Designing a minibinder against a DUF4325 domain

The surface covered by this 79-residue helical minibinder is mostly loop: a pair of phenylalanines, a stretch rich in glycine, isoleucine and valine, and two serines at the start of a helix. It belongs to a DUF4325 domain-containing protein from Gammaproteobacteria. Every structure here was modelled, and every binding outcome is a prediction from those models, not a measurement.

Target sequence: MMYQIDLAKDFSEFPFGRTSPEDGEFTGQRFRDNILKPAIERLKAGDKIDVNLDGIIVGIGSSFLSESFGGMVKKGYISKERLLEVLIITCEDEVYKREINKYINEAVVEEEA

Starting binder: PSFEDLKYIAEKFKEPEKFIEALASFLIEKGKYDHAEVIVRSHRKVGKLFERFLEFIYLILTLIGLADEAIEYLRKAAN

A model of the two together, with the target as the first chain:
Amino acid sequence: MMYQIDLAKDFSEFPFGRTSPEDGEFTGQRFRDNILKPAIERLKAGDKIDVNLDGIIVGIGSSFLSESFGGMVKKGYISKERLLEVLIITCEDEVYKREINKYINEAVVEEEA
Amino acid sequence: PSFEDLKYIAEKFKEPEKFIEALASFLIEKGKYDHAEVIVRSHRKVGKLFERFLEFIYLILTLIGLADEAIEYLRKAAN
Repeated sequence: MMYQIDLAKDFSEFPFGRTSPEDGEFTGQRFRDNILKPAIERLKAGDKIDVNLDGIIVGIGSSFLSESFGGMVKKGYISKERLLEVLIITCEDEVYKREINKYINEAVVEEEA
Repeated sequence: PSFEDLKYIAEKFKEPEKFIEALASFLIEKGKYDHAEVIVRSHRKVGKLFERFLEFIYLILTLIGLADEAIEYLRKAAN
């Protein structure tokens, strides 16, 4: 099954920033924890997640993308290999696809002290 | 300054690109690099949804406490 996430409709038309509350409410941290993480937890074998970015009328910042998509790996919620396998980005602008792929591949799982 | 002031000033620019360039320059001068990045990245879709874009601009400028300064800077740049 392919689960659909529309960034604009399911989260915010104006996503911005890295962490809440210091960067507002609709940050990469919030998207990661409230939308992406639950979606990943529901996946079964063969399932995919499609994240559509084309509903966003403003630019999407690098801090948002890094904290949300890269943050999935950094927090240990999913391995980078599995995330790359299940995640599909729907976007006209190839820059976002390339950046998301970069942030996932560069992410290193954070160690808890 | 108000959202109507921002809207009026934005309409003075001949091209949305010039408005975006001026606003991004202001934000960079204020060290608001993440905000400038988002503004610059907005370029592709701004022409279709310009008023909604301006609503977002006014909101973020107000949240960072720079709305008055930004509007004055943009007023000068529009000439």

In the starting model, binder helix 3 ran along target residues Ile56 to Ser63 and also reached target Phe16 and Glu99. Helix 4 met target Glu13, Phe14, Ile57 and Val58. All replacements were in the binder, and each mutant was built on the running best and compared with it.

1. The first mutant combined K12S, H35E and R41K. Lys12 had no steady target contact, His35 rested on target Phe16, and Arg41 bonded to the target's Ile60 backbone and Glu99. With these replacements, the binder was predicted to outbind the starting design, and all three were carried forward. Glu35 and Lys41 kept the same partners, while binder Arg52 and Glu55 picked up target Phe14. The fit may have improved, but no single replacement can be credited.

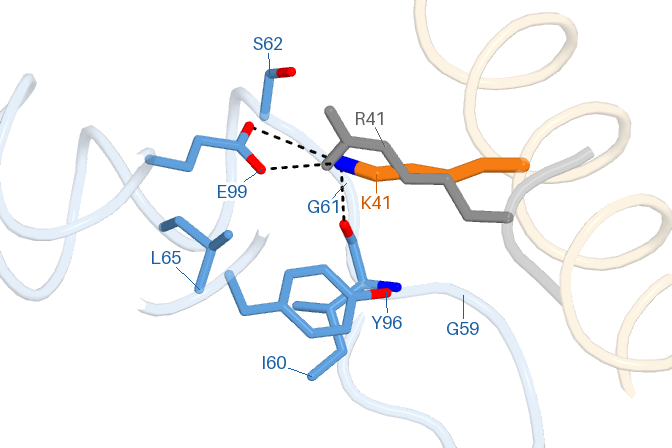
R41K near target Ile60 and Glu99, with the old side chain gray, the new one orange and target residues blue. These views use one predicted model apiece and draw its polar contacts as dashes; the text counts only contacts that most of the models share.

2. S42A and F56M changed Ser42, which touched target Val58 and hydrogen-bonded to the Gly59 backbone, and Phe56, which lay against target Phe14, Phe16 and Val58. The modelled interaction suffered badly. Ala42 lacked the hydroxyl for that bond, and Met56 no longer reached target Phe16. Either loss could have mattered.

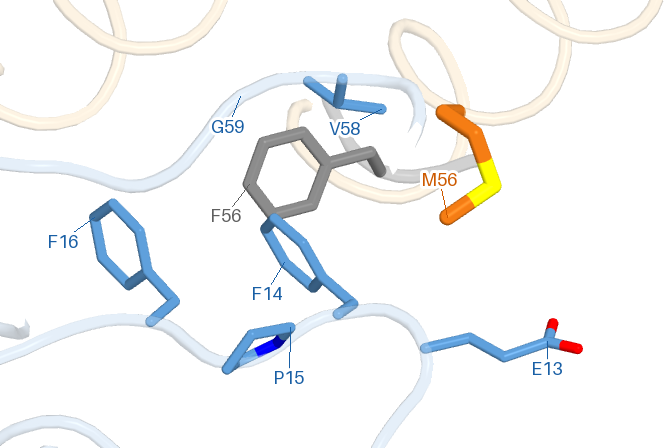
F56M beside target Phe14, Phe16 and Val58.

3. R52K and F56V altered the same phenylalanine along with Arg52, which formed a salt bridge with target Glu13 and leaned on Phe14 and Ile57. The predicted grip was looser than before. Lys52 kept the salt bridge, but neither new residue touched target Phe14, and binder Asp34 and Ser42 lost their hydrogen bonds. Valine was probably too short to stand in for the ring.

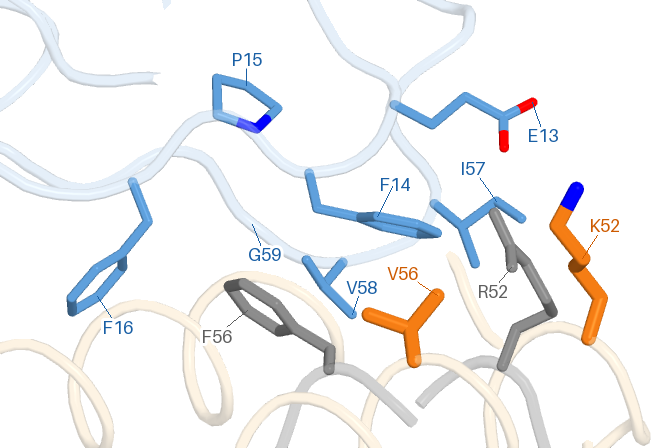
F56V and R52K with target Glu13, Phe14, Ile57 and Val58.

4. V38Y, S42T and R52L came together. Val38 had sat against target Phe16 and Gly59 to Gly61, Ser42 had bonded to target Gly59, and Arg52 had paired with target Glu13. Computed affinity fell sharply. The model could not place the binder reliably, so there were no contacts to interpret, although crowding of the target backbone by larger side chains is plausible.

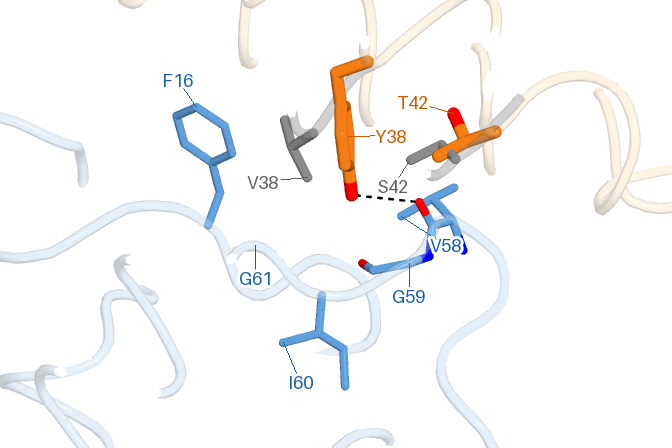
V38Y and S42T with target Phe16 and Val58 to Gly61.

5. E35L and R52K replaced the glutamate on target Phe16 and the arginine spanning target Glu13, Phe14 and Ile57. With this pair included, the binder was expected to underperform the running best. Leu35 still met target Phe16, but Lys52 only grazed target Ile57, and binder Glu55 and Phe56 each lost an aromatic partner. Weaker engagement of helix 4 may have been the cost.

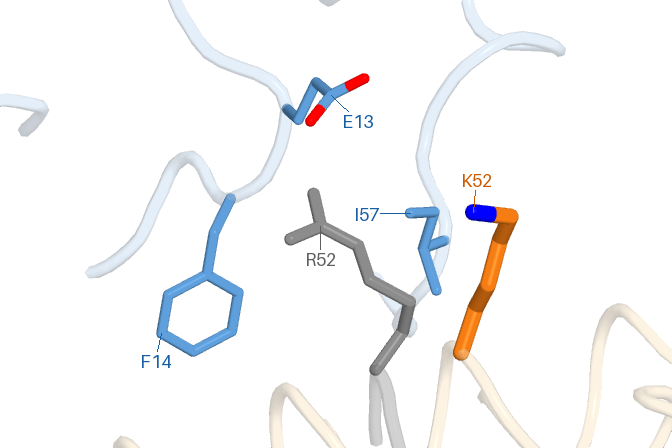
R52K beside target Glu13, Phe14 and Ile57.

6. Next were E37H, F56Y and I60Y. Glu37 had hydrogen-bonded to both the backbone and side chain of target Ser62, Phe56 had touched target Phe14, Phe16 and Val58, and binder Ile60 had met target Phe16. The predicted interaction suffered greatly. The binder shifted, with Tyr56 bonding to target Glu13 and Tyr60 reaching target Asp23, while His37 found no steady partner and Lys41 lost both of its bonds. The new polar contacts apparently could not make up for the anchors lost on helix 3.

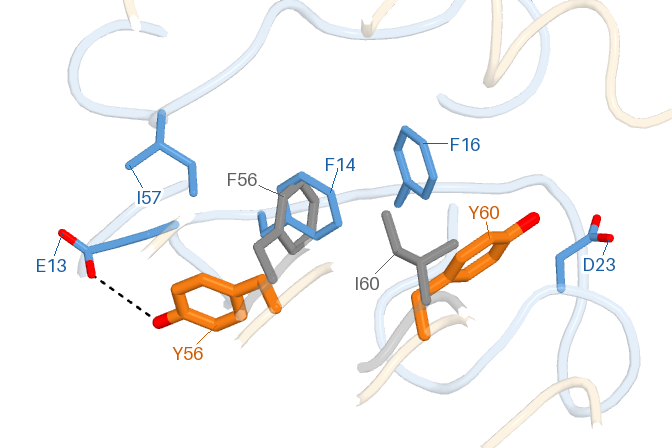
F56Y and I60Y near target Glu13, Phe14, Phe16 and Asp23, with the old binder laid onto the new pose.

7. A22E and L59W changed Ala22, which had no steady target contact, and Leu59, which touched target Phe14. This mutant's modelled grip was tighter than before, and it became the running best. Binder Glu22 stayed off the interface, while Trp59 spanned target Phe14 and Phe16, the latter no longer touched by binder Phe56. The broad indole ring is the likelier explanation, though it was not tested alone.

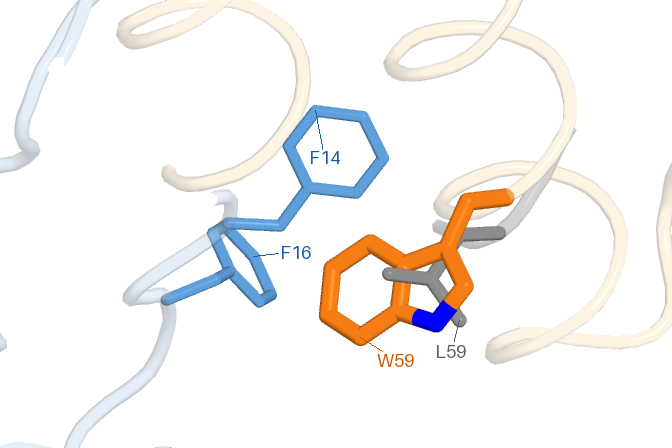
L59W beside target Phe14 and Phe16.

8. E37N and W59Y replaced the glutamate on target Gly61 and Ser62 and the tryptophan across target Phe14 and Phe16. As a result, predicted affinity dropped steeply. Asn37 hardly reached target Ser62, and Tyr59 kept only target Phe14. A short, neutral amide probably substitutes poorly for a carboxylate at the start of a helix, where backbone NH groups favor negative charge.

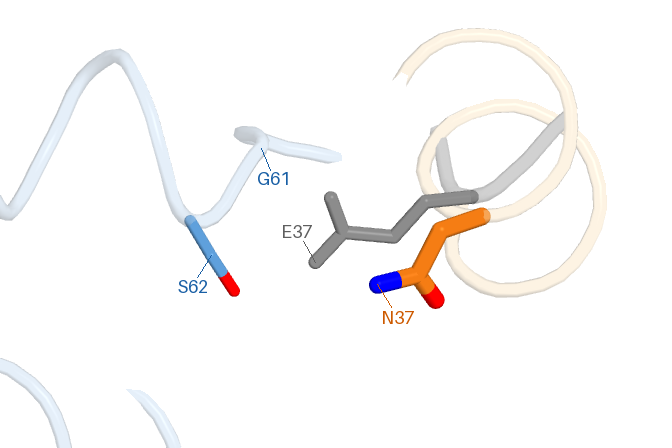
E37N beside target Gly61 and Ser62.

9. D34Y, E37W and E55N removed three acids: Asp34, which bonded to target Ser63 and touched Phe16; Glu37, which held target Ser62; and Glu55, which brushed target Phe14. The binder carrying them was predicted to fall far short of the running best. No dependable pose emerged, but bulky rings would presumably struggle to reproduce the bonds to the two serines.

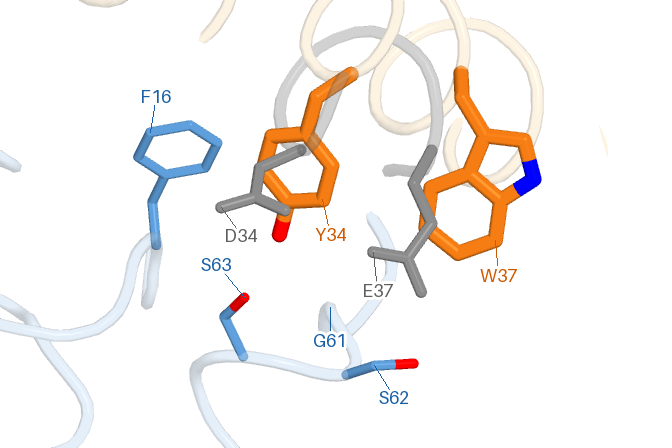
E37W and D34Y with target Phe16, Ser62 and Ser63.

10. S42E, F50D and L63S changed Ser42 on target Val58 and Gly59, Phe50 on target Ile57, and Leu63 on target Phe16 and Asp23. The computed interaction was much weaker. The binder's placement was too uncertain to show why. Glutamate may not fit the serine's space, and two hydrophobic side chains were removed at the same time.

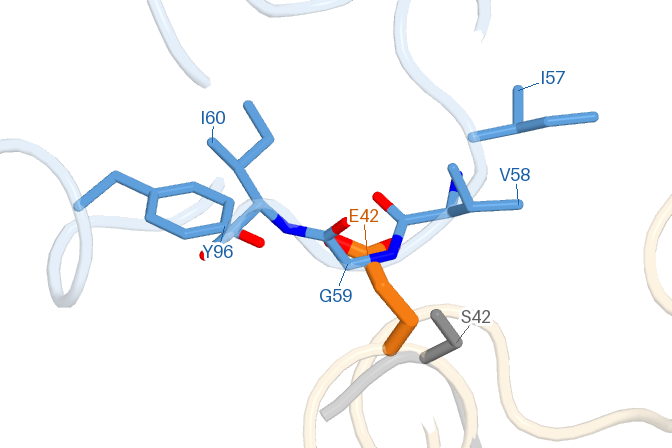
S42E near target Val58, Gly59 and Tyr96, with the mutant laid onto the earlier design's pose.

11. K41Y and E55M replaced the lysine linking the target's Ile60 backbone and Glu99, and the glutamate at the edge of target Phe14. The predicted grip was far looser. Tyr41 instead touched target Gly59 and Tyr96 and bonded to Asp93, while Met55 settled on target Phe14. The added packing seemingly did not repay the loss of the lysine's bonds, and its charge may also have eased repulsion between binder Glu37 and target Glu99.

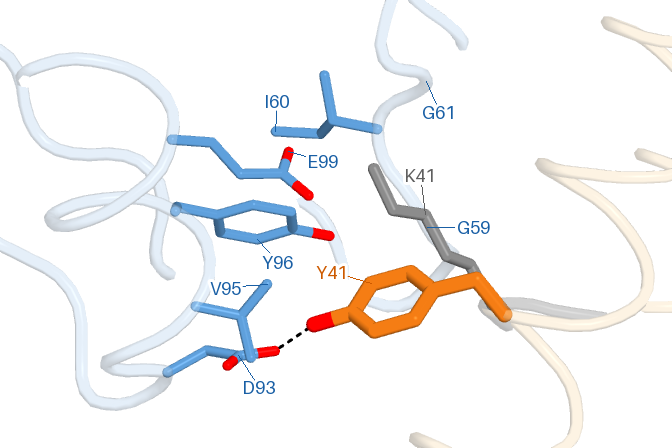
K41Y among target Ile60, Asp93, Tyr96 and Glu99.

12. E37D and V38I shortened the acid on target Ser62 and enlarged the valine on target Phe16. Modelled affinity decreased greatly. Yet Asp37 kept both hydrogen bonds, and Ile38 added target Gly59 and Gly61. Position 37 did lose its packing, and binder Trp59 came off target Phe14, but the contacts do not fully explain so large a drop.

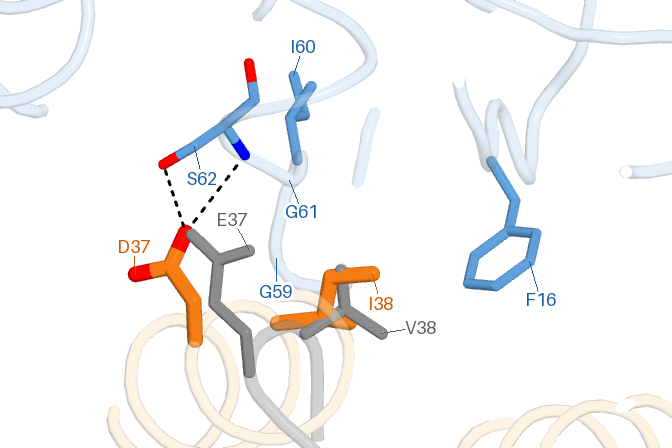
E37D and V38I with target Phe16, Gly59, Gly61 and Ser62.

13. H43F and R52K changed His43, which had no steady target partner, and Arg52, still on target Glu13, Phe14 and Ile57. With both included, the binder was predicted to outbind the running best, and both were kept. Phe43 made no steady target contact either, while Lys52 retained all three partners, unlike in mutants 3 and 5. Lysine's fit therefore seems to depend on the surrounding sequence. Phe43 might help the binder's own packing, but the interface contacts do not account for the gain.

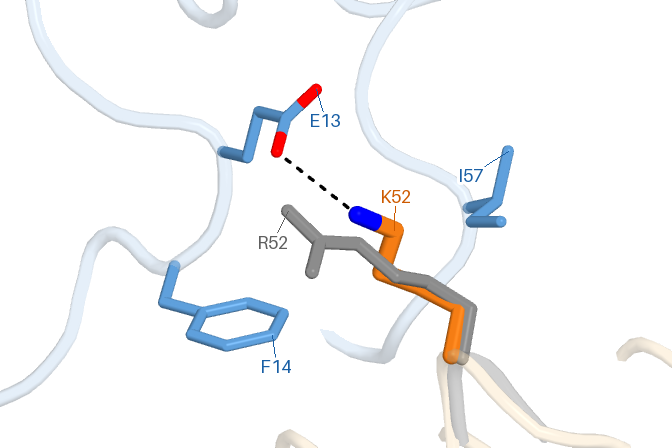
R52K with target Glu13, Phe14 and Ile57.

14. A67E and A70V replaced two helix 5 alanines that lay outside the interface. The predicted interaction was essentially unaffected, and the running best stayed as it was. Neither new side chain engaged the target, which probably explains the tolerance.

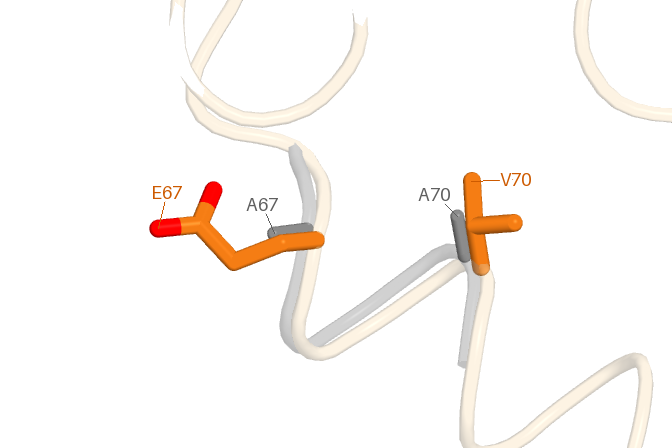
A67E and A70V, with no target residue close enough to draw.

15. V38A and E55K altered the valine on target Phe16 and the glutamate skimming target Phe14. The computed grip was looser than before. Both new residues kept those same contacts, so the cause is unclear. Alanine may fill the space less well, or the charge reversal may be unfavorable.

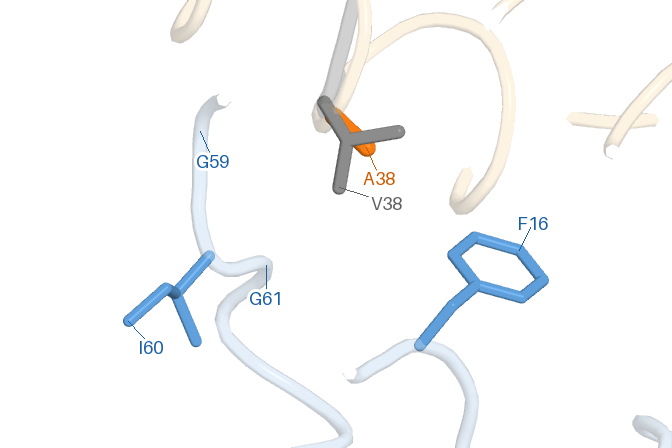
V38A beside target Phe16 and Gly59 to Gly61.

16. E35K and S42F replaced the glutamate on target Phe16 and the serine bonded to target Gly59. Predicted affinity fell a long way, and the model gave no trustworthy pose. Every mutant that replaced Ser42, whether with alanine, threonine, glutamate or phenylalanine, fared far worse. That suggests a need for both small size and a hydroxyl, although each carried other replacements.

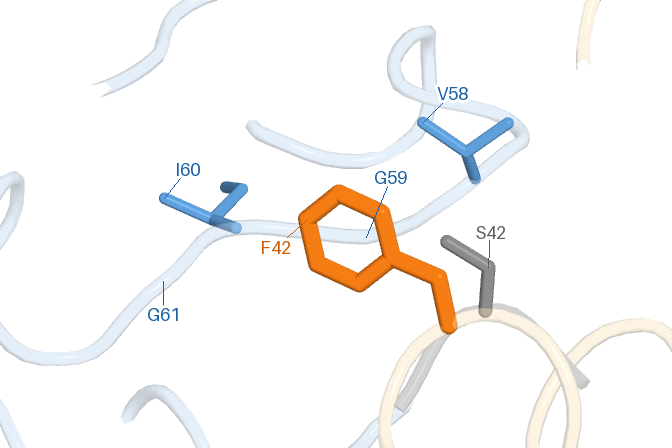
S42F beside target Val58 to Gly61.

17. F50R and W59Y changed the loop phenylalanine on target Ile57 and the tryptophan on target Phe14 and Phe16. This binder was expected to track the running best closely, and it was not carried forward. Arg50 left the interface and Tyr59 kept only target Phe14, while binder Ile60 picked up target Phe16, perhaps compensating. Tolerance of W59Y here points to E37N as the main liability in mutant 8.

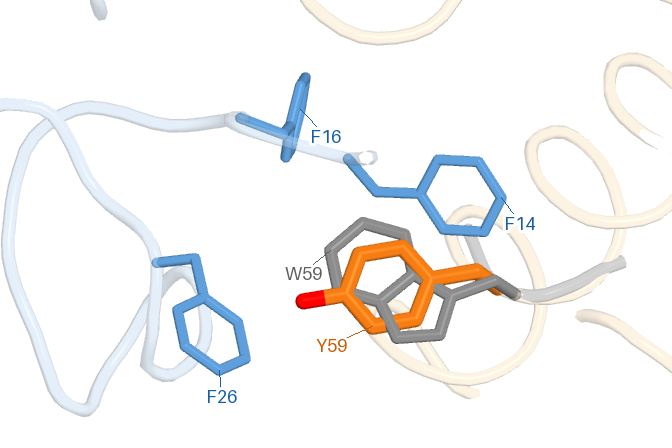
W59Y with target Phe14, Phe16 and Phe26.

18. E35V and F56Q replaced Glu35 on target Phe16 and Phe56 on target Phe14 and Val58. The modelled interaction suffered heavily. Val35 kept its partner, but Gln56 held only target Val58, and binder Trp59 lost target Phe16. A polar amide probably suits this hydrophobic patch poorly.

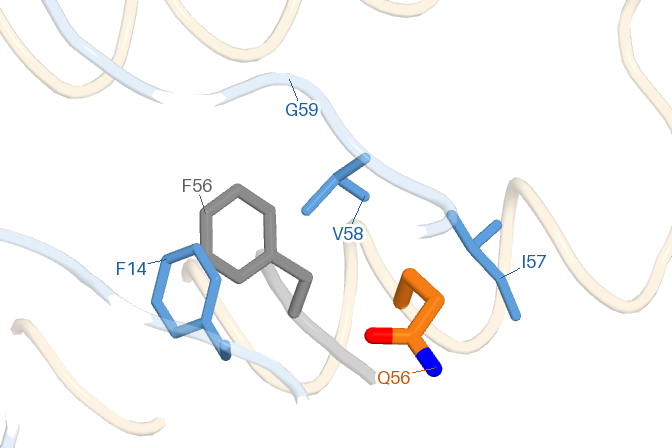
F56Q beside target Phe14, Ile57 and Val58.

The best design overall was mutant 13, carrying K12S, A22E, H35E, R41K, H43F, R52K and L59W. It was predicted to bind far better than the start, and its interface was modelled with confidence.

Final binder: PSFEDLKYIAESFKEPEKFIEELASFLIEKGKYDEAEVIVKSFRKVGKLFEKFLEFIYWILTLIGLADEAIEYLRKAAN

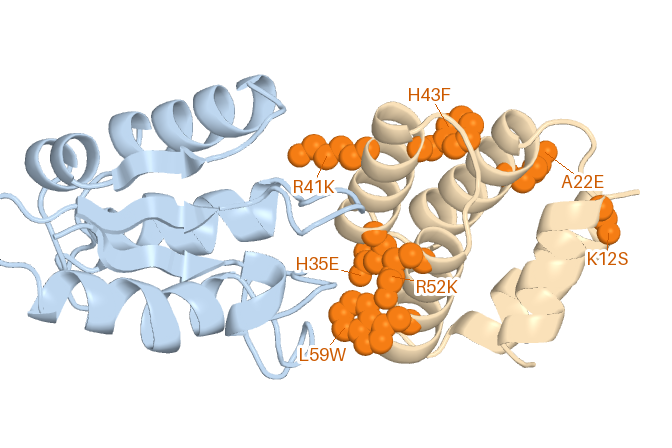
The whole final complex, with the target pale blue, the binder pale orange and side chains that differ from the start as orange spheres.

The predictions favor a binder that matches the target's exposed backbone with polar groups and covers its phenylalanines with aromatic ones. Since replacements always came in groups, the preferences at single positions are inferences. On helix 3, they favor Asp34 for target Ser63, a full-length glutamate at 37 for target Ser62, and a compact valine at 38 for target Phe16. A positive side chain at 41 serves the target's Ile60 backbone and Glu99, serine at 42 serves the Gly59 backbone, and Lys45, which was never varied, bonds to the target's Ile56 backbone.

On helix 4, the predictions favor lysine or arginine at 52, reaching target Glu13 while lying against Phe14 and Ile57, and phenylalanine at 56 on target Phe14 and Val58. Position 59 suits an aromatic ring, with tryptophan covering both target phenylalanines and tyrosine tolerated in one setting. Binder positions 50, 67 and 70 appear more forgiving. The models argue against replacing Ser42 or Phe56, shortening or neutralizing Glu37, and putting bulky rings at binder positions 37, 38 or 41, even when a mutant gains new contacts.